Researcher: The target is a flavin reductase family protein from Aquibium.

Target sequence: MDPTRFRQAMRLHAAGVCIVASGSGEERHGMTVSSVTSVSAEPPLVLVCLNRNASCHDPITAAPAFSVNILAAHQTEVAMAFAGATGLSGPRKFEIGRWTQTSAPVLDTALQTLLCEPAGRHDAGTHTILIGRVVEALGSGGDGALVNFDGAMREVAASTRRAA

Starting nanobody sequence: DVQLVESGGGLVQPGGSLRLSCAYSGSIDSIQAMDWYRQAPGKERELVAGIIKNDGSKADSTNYADSVKGRFTISRDSAKNTVYLQMNSLKPEDTAVYYCNAVSLDRLDVPLYWGQGTQVTVSS

Predicted starting complex, target first:
């Protein structure tokens, strides 16, 4: 199957925009992804697919901890910065957005941040499937979501508060 | 396939103006960010200006290198699939090949697309 047609088809599979980050100080690394999937509740596992040619691939997959930052609707600018816009590279990307250091960098005002320990990996074609065991979830969850759909980032409004 | 075509470069005297255009075509339905870079002979490619498309009625976000703030303006015409760089008060230091790039957010990757470049020469 032609890779261009495959990518076109996959654009129609709506997915939340996330930033995966690891390290501290001048060894911070991070990249925007739309490939995060929940894997298991018991134990709590997620996966993410990281391009093997990305500069952040080796440091993130080798780190003892990483964060999965689920982006809020208002966070398009930080999403694009960590996707390669703005010309910043390496730890200087973290000048965009506000980040709190824990075992991995945590994006302030993300819908949720999942703090993960590596729990396995599998190389598949152009990407590594990185499995993380979720050890903590941070965040308020009170804003709308940032979604990758049909070649664009879309804002999905926050749900109304449930009655009852 | 996505193609980016820069135009509008040329020779201009110091203090003059040029407007660069970056038109895109191909299978991209939406571009999320477009940037202008420049590369002078013997130097590394540097960011000049960028524009990030925001959803809905929100204004686009723009950023500029310090060396061009107040002189250059980036803008977008979505009807023409074109991004412009208006360059005013040009200086000899602005002499470079100017490249546009486009950032698209894909499900698997974040593909970057580059144009071929357009030469800007500022000399008396």
């Amino acid at each position: 199957m032609d890779p261009t047609r495959f990518r076109q088809a996959m654009r129609l599979h709506a997915a939340g925009v996330c930033i995966v980050a690891s390290g501290s100080g001048e060894e911070r690394h991070g990249m925007t992804v739309s490939s995060v999937t929940s894997v298991s509740a018991e134990p709590p596992l997620v996966l993410v697919c990281l391009n093997r040619n990305a500069s952040c691939h080796d440091p993130i997959t080798a780190a003892p901890a990483f964060s999965v930052n689920i982006l809020a609707a208002h966070q398009t600018e930080v999403a694009m910065a960590f996707a390669g816009a703005t010309g910043l590279s390496g730890p200087r990307k973290f000048e965009i957005g506000r980040w709190t250091q824990t075992s991995a960098p945590v994006l302030d005002t993300a819908l949720q941040t999942l703090l993960c320990e590596p729990a396995g990996r599998h190389d598949a074609g152009t990407h590594t499937i990185l499995i993380g065991r979720v050890v903590e979830a941070l965040g308020s969850g009170g804003d709308g979501a940032l979604v990758n759909f049909d070649g664009a980032m879309r804002e999905v409004a926050a749900s109304t508060r449930r009655a009852a | 396939d996505v193609q980016l075509v820069e135009s509008g470069g040329g020779l201009v005297q110091p203090g003059g103006s040029l407007r660069l255009s970056c038109a895109y075509s191909g299978s991209i339905d939406s571009i999320q960010a477009m940037d202008w870079y420049r590369q002078a002979p013997g130097k590394e490619r540097e960011l000049v200006a960028g524009i990030i498309k925001n959803d809905g009625s929100k204004a686009d976000s723009t950023n500029y290198a310090d060396s061009v703030k107040g002189r250059f303006t980036i803008s977008r015409d979505s009807a023409k699939n074109t991004v412009y760089l208006q360059m005013n008060s040009l200086k000899p230091e602005d002499t470079a090949v100017y490249y546009c790039n486009a950032v698209s957010l894909d499900r698997l990757d974040v593909p970057l697309y580059w144009g071929q470049g357009t030469q800007v020469t500022v000399s008396s």

Modeller: All structures and changes in binding here are predictions, not measurements.

Researcher: The first step is D106N in CDR3. Asp106 forms a salt bridge with target Arg7 and a backbone hydrogen bond to target Asn148. Is the variant a stronger or weaker candidate?

Modeller: Weaker, by prediction, so Asp106 stays. No reliable binding pose emerges. Asparagine keeps the shape but drops the charge, suggesting that attraction to Arg7 matters.

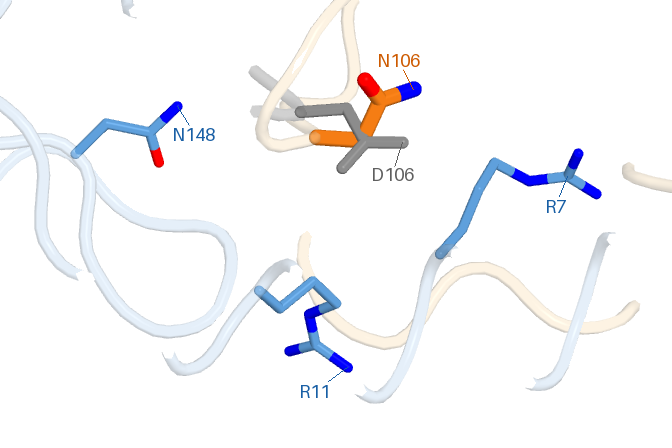
D106N near target Arg7, Arg11 and Asn148, with the old side chain gray, the new one orange and target residues blue. Dashes in these pictures mark polar contacts in a single prediction; the description keeps to bonds found in a majority of the models.

Researcher: Val110 in CDR3 rests against target Ala83. Is V110S likely to hurt the interaction?

Modeller: No, it is predicted to help greatly, and it enters the parent sequence. Serine still meets Ala83, while binder Val103 and Leu112 gain contacts with target Ala83 and Gly84, respectively. A smaller residue may let the loop settle closer.

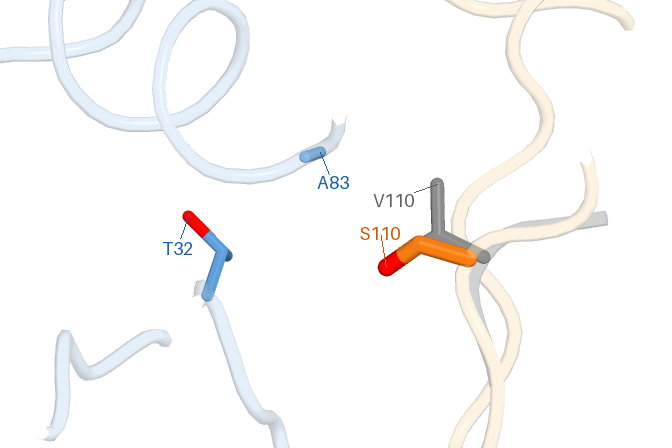
V110S near target Thr32 and Ala83.

Researcher: Asp35 in CDR1 hydrogen-bonds to the backbone of target Thr86. Evaluate D35T: better binder, worse, or equivalent?

Modeller: A far worse predicted binder, with no dependable pose, so Asp35 stays. Threonine is probably too short to preserve that bond.

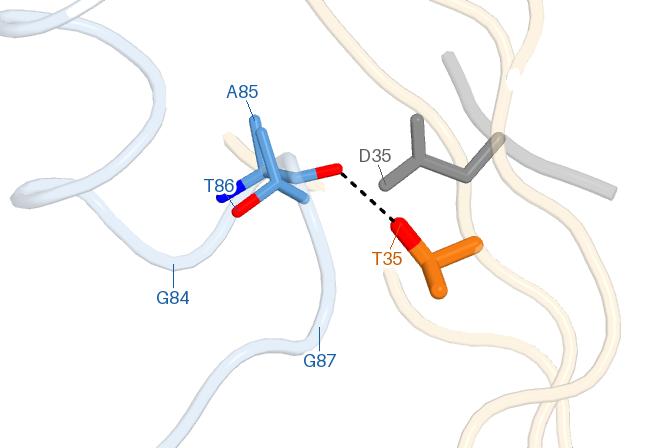
D35T beside target residues Gly84 to Gly87.

Researcher: Characterise the effect of S110P, at the CDR3 serine touching target Ala83.

Modeller: Very unfavourable: predicted binding suffers, and Ser110 remains. Proline only grazes target Asn51, and binder Gln32 and Asp55 lose hydrogen bonds to the target's backbone. Its rigid ring may reshape the loop and shift the nanobody.

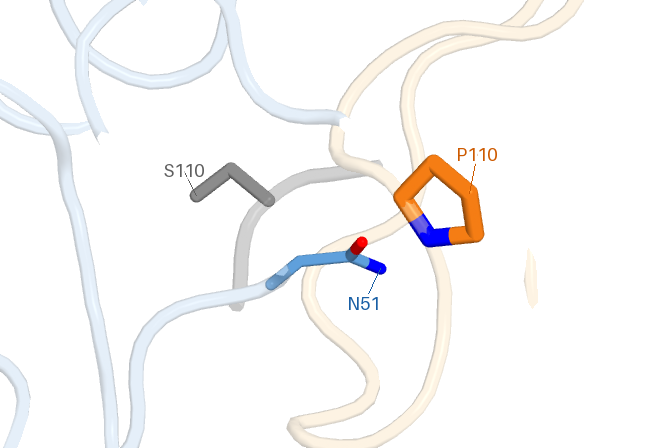
S110P near target Asn51, with the old binder overlaid on the new pose.

Researcher: Ser27 in CDR1 just brushes target Thr4. Predict the consequence of S27H for engagement.

Modeller: Probably no change, so the parent sequence stands. Histidine lies against Thr4, but this peripheral contact seems to add little.

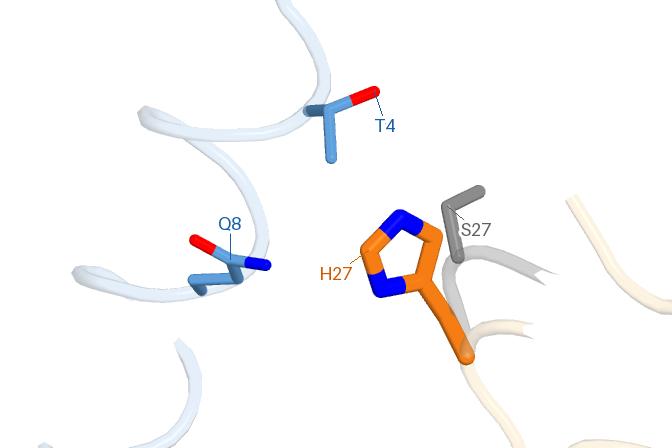
S27H near target Thr4 and Gln8.

Researcher: Pro111 in CDR3 has no lasting target contact. What is the expected affinity change for P111Y?

Modeller: A predicted increase, and the mutation is kept. Tyrosine lies against target Arg7, plausibly because aromatic rings pair well with arginine's flat, charged end. Binder Ser110 also gains a hydrogen bond to target Ala83's backbone, so removing proline may help too.

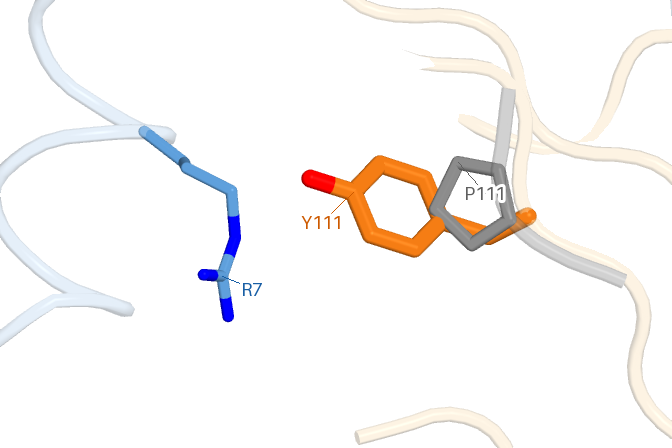
P111Y beside target Arg7.

Researcher: Asp29 in CDR1 sits near another negative charge, target Asp150. Would D29G be a stronger or weaker candidate?

Modeller: Neither; it is modelled as equivalent and is not adopted. Glycine only skims target Arg11. Relief from repulsion may be offset by weaker attraction to that arginine.

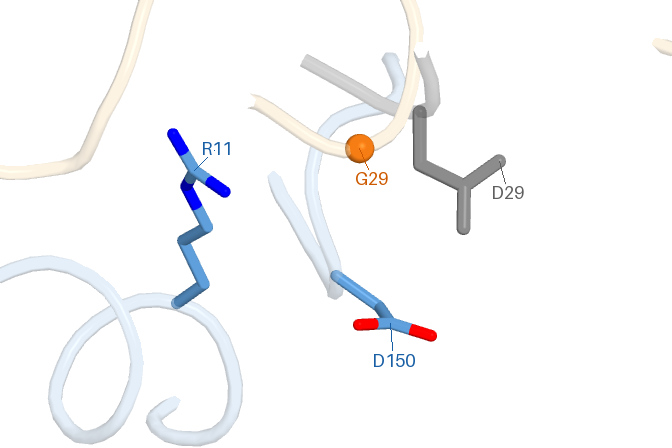
D29G near target Arg11 and Asp150.

Researcher: Ile52 in CDR2 presses against target Glu77 and Met80. Is I52P likely to hurt?

Modeller: Yes, severely, according to the prediction, so Ile52 stays. The variant cannot be placed with confidence. Proline probably sacrifices hydrophobic contact and distorts the strand.

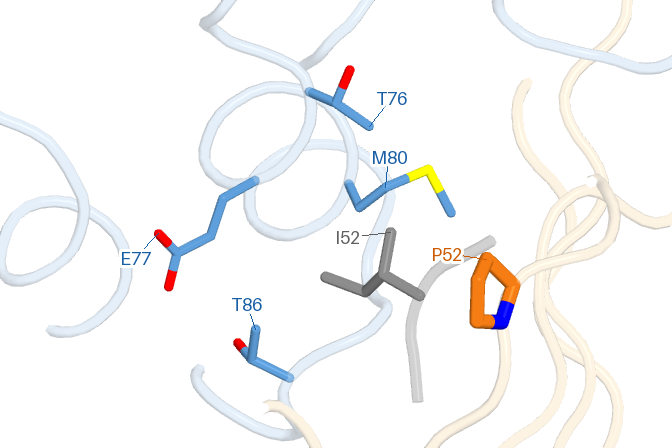
I52P near target Thr76, Glu77, Met80 and Thr86.

Researcher: Evaluate D35Y, replacing the CDR1 aspartate bonded to target Thr86's backbone: better, worse, or equivalent?

Modeller: Worse in the predictions, and it is dropped. Tyrosine reaches target Ala85, but binder Asp55 and Lys58 lose contacts with target Glu155. Both replacements at position 35 fare poorly, suggesting that the compact carboxylate suits this target loop.

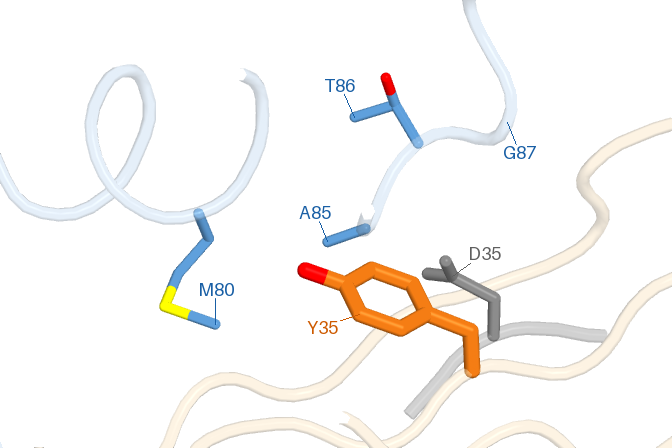
D35Y near target Met80, Ala85, Thr86 and Gly87.

Researcher: Leu112 in CDR3 now only grazes target Gly84. Characterise the effect of L112N.

Modeller: Neutral: computed binding is essentially unaltered, and Leu112 remains. Asparagine lightly brushes target Ala83 and Gly84, so neither side chain seems to contribute much.

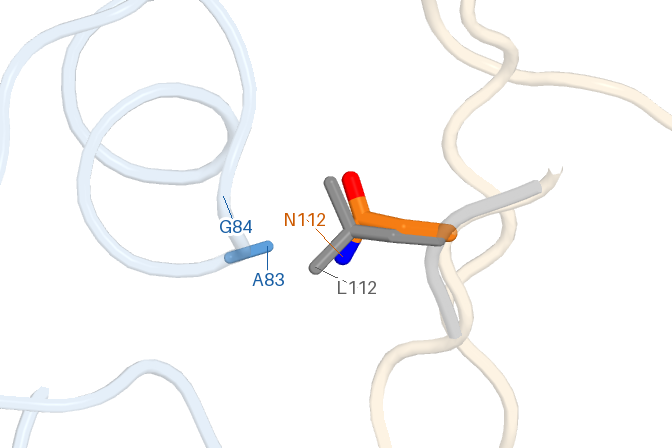
L112N beside target Ala83 and Gly84.

Researcher: Asp55 in CDR2 contacts target Arg154 and Glu155, hydrogen-bonding to the latter's backbone. Predict the consequence of D55Y.

Modeller: Weaker engagement is expected, so Asp55 stays. Tyrosine lies against target Met153 and Arg154, but the hydrogen bond disappears, as does binder Lys58's packing against Glu155. Bulk apparently cannot replace that polar anchor.

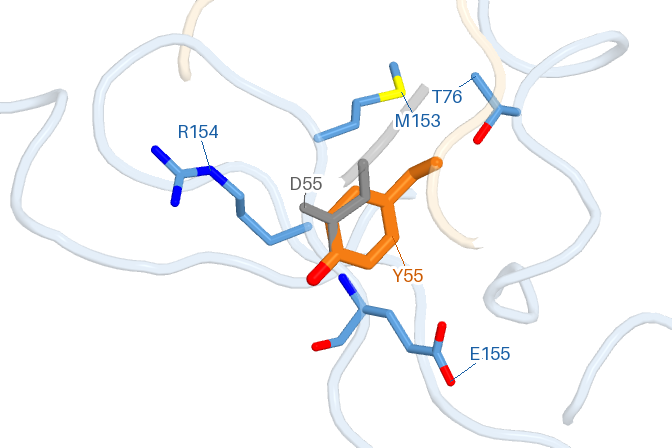
D55Y near target Thr76, Met153, Arg154 and Glu155.

Researcher: Leu105 in CDR3 touches target Thr32 and Met153. What affinity change is expected for L105H?

Modeller: A computed increase, so this step updates the parent sequence. Histidine keeps both contacts, adds target Val33 and Ser34, and hydrogen-bonds to Ser34, while its backbone bonds to target Asn148. Binder Asp106 and Arg107 lose hydrogen bonds, yet a compact polar ring seems to suit this partly polar site.

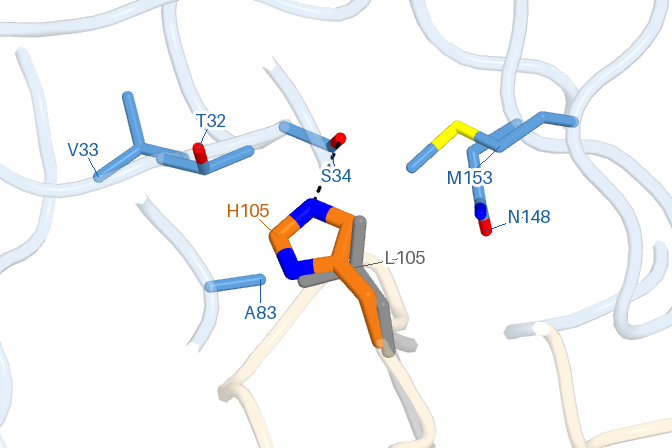
L105H among target Thr32, Val33, Ser34, Asn148 and Met153.

Researcher: Arg107 in CDR3 contacts target Met10, His13 and Ala15, and hydrogen-bonds to His13's backbone. Would R107P be stronger or weaker?

Modeller: Neither; predicted binding seems equivalent, and Arg107 remains. Proline retains only the Met10 contact. The contacts do not explain why losing the rest costs so little.

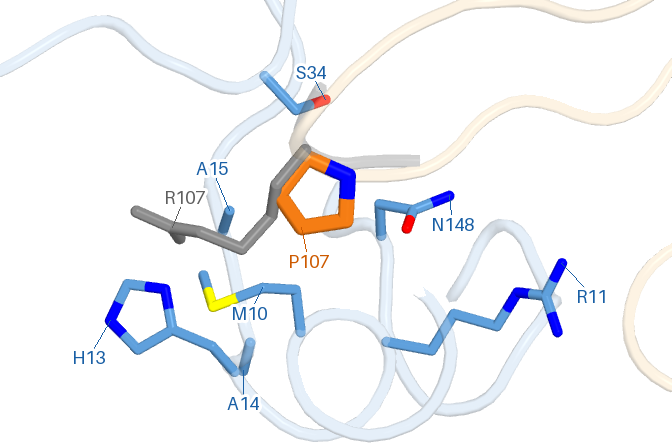
R107P near target Met10, His13 and Ala15.

Researcher: His105 in CDR3 sits against target Thr32, Val33, Ser34 and Met153, with hydrogen bonds to Ser34 and Asn148. Is H105Y likely to hurt?

Modeller: Yes, the predicted loss is large, so His105 stays. Tyrosine adds packing against target Ala83 and Asn148 and a bond to Ser34's backbone, but binder Val103 loses target Ala83 and binder Leu108 loses target Phe6. The larger ring may displace its neighbours, though contacts alone hardly explain such a drop.

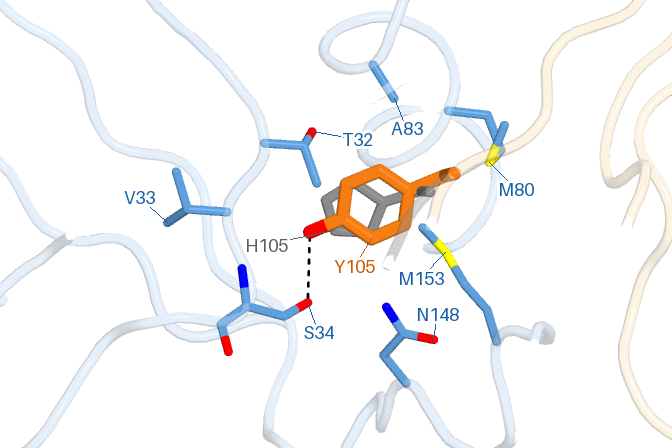
H105Y among target Thr32, Val33, Ser34, Ala83, Asn148 and Met153.

Researcher: Tyr111 in CDR3 leans on target Arg7. Evaluate Y111W: better, worse, or equivalent?

Modeller: Equivalent as modelled, so Tyr111 remains. Tryptophan also meets Arg7, suggesting that either aromatic face serves.

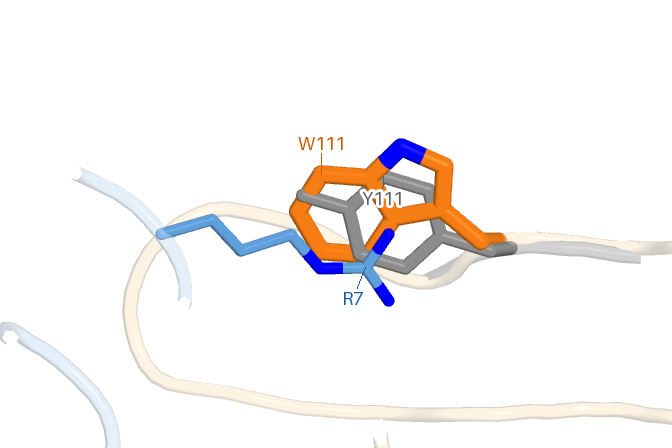
Y111W beside target Arg7.

Researcher: Val103 in CDR3 nestles against target Met80, Ala83 and Ala85. Characterise the effect of V103T.

Modeller: Neutral: predicted binding is about the same, and the parent sequence stands. Threonine keeps those contacts, probably because it shares valine's branched shape.

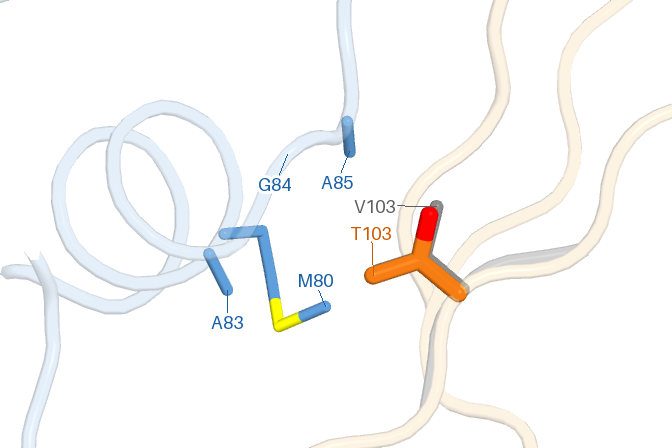
V103T near target Met80, Ala83, Gly84 and Ala85.

Researcher: Which design comes out best overall?

Modeller: The one carrying V110S, P111Y and L105H. It is predicted to bind far better than the starting nanobody, with a confidently modelled interface.

Its sequence: DVQLVESGGGLVQPGGSLRLSCAYSGSIDSIQAMDWYRQAPGKERELVAGIIKNDGSKADSTNYADSVKGRFTISRDSAKNTVYLQMNSLKPEDTAVYYCNAVSHDRLDSYLYWGQGTQVTVSS

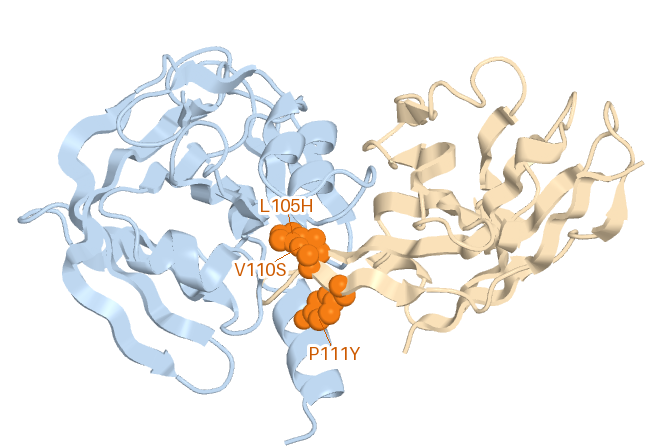
The whole final complex, with the target pale blue, the binder pale orange and side chains that differ from the start as orange spheres.

Researcher: What does this target want from a binder?

Modeller: In CDR3, the predictions favour histidine at 105 beside target Ser34, a small serine at 110 against target Ala83, and an aromatic ring at 111 against target Arg7. Valine or threonine fits at 103. Aspartate is preferred to asparagine at 106 in the starting design, although its contacts do not persist in the final one.

Outside CDR3, they favour aspartates at binder positions 35 and 55, bonding to the backbones of target Thr86 and Glu155, and hydrophobic Ile52 against target Met80.

They disfavour proline at 52 or 110, threonine at 35, and tyrosine at 35, 55 or 105, even where it adds contacts. Binder positions 27, 29, 107 and 112 tolerate the mutations tried, with no predicted gain.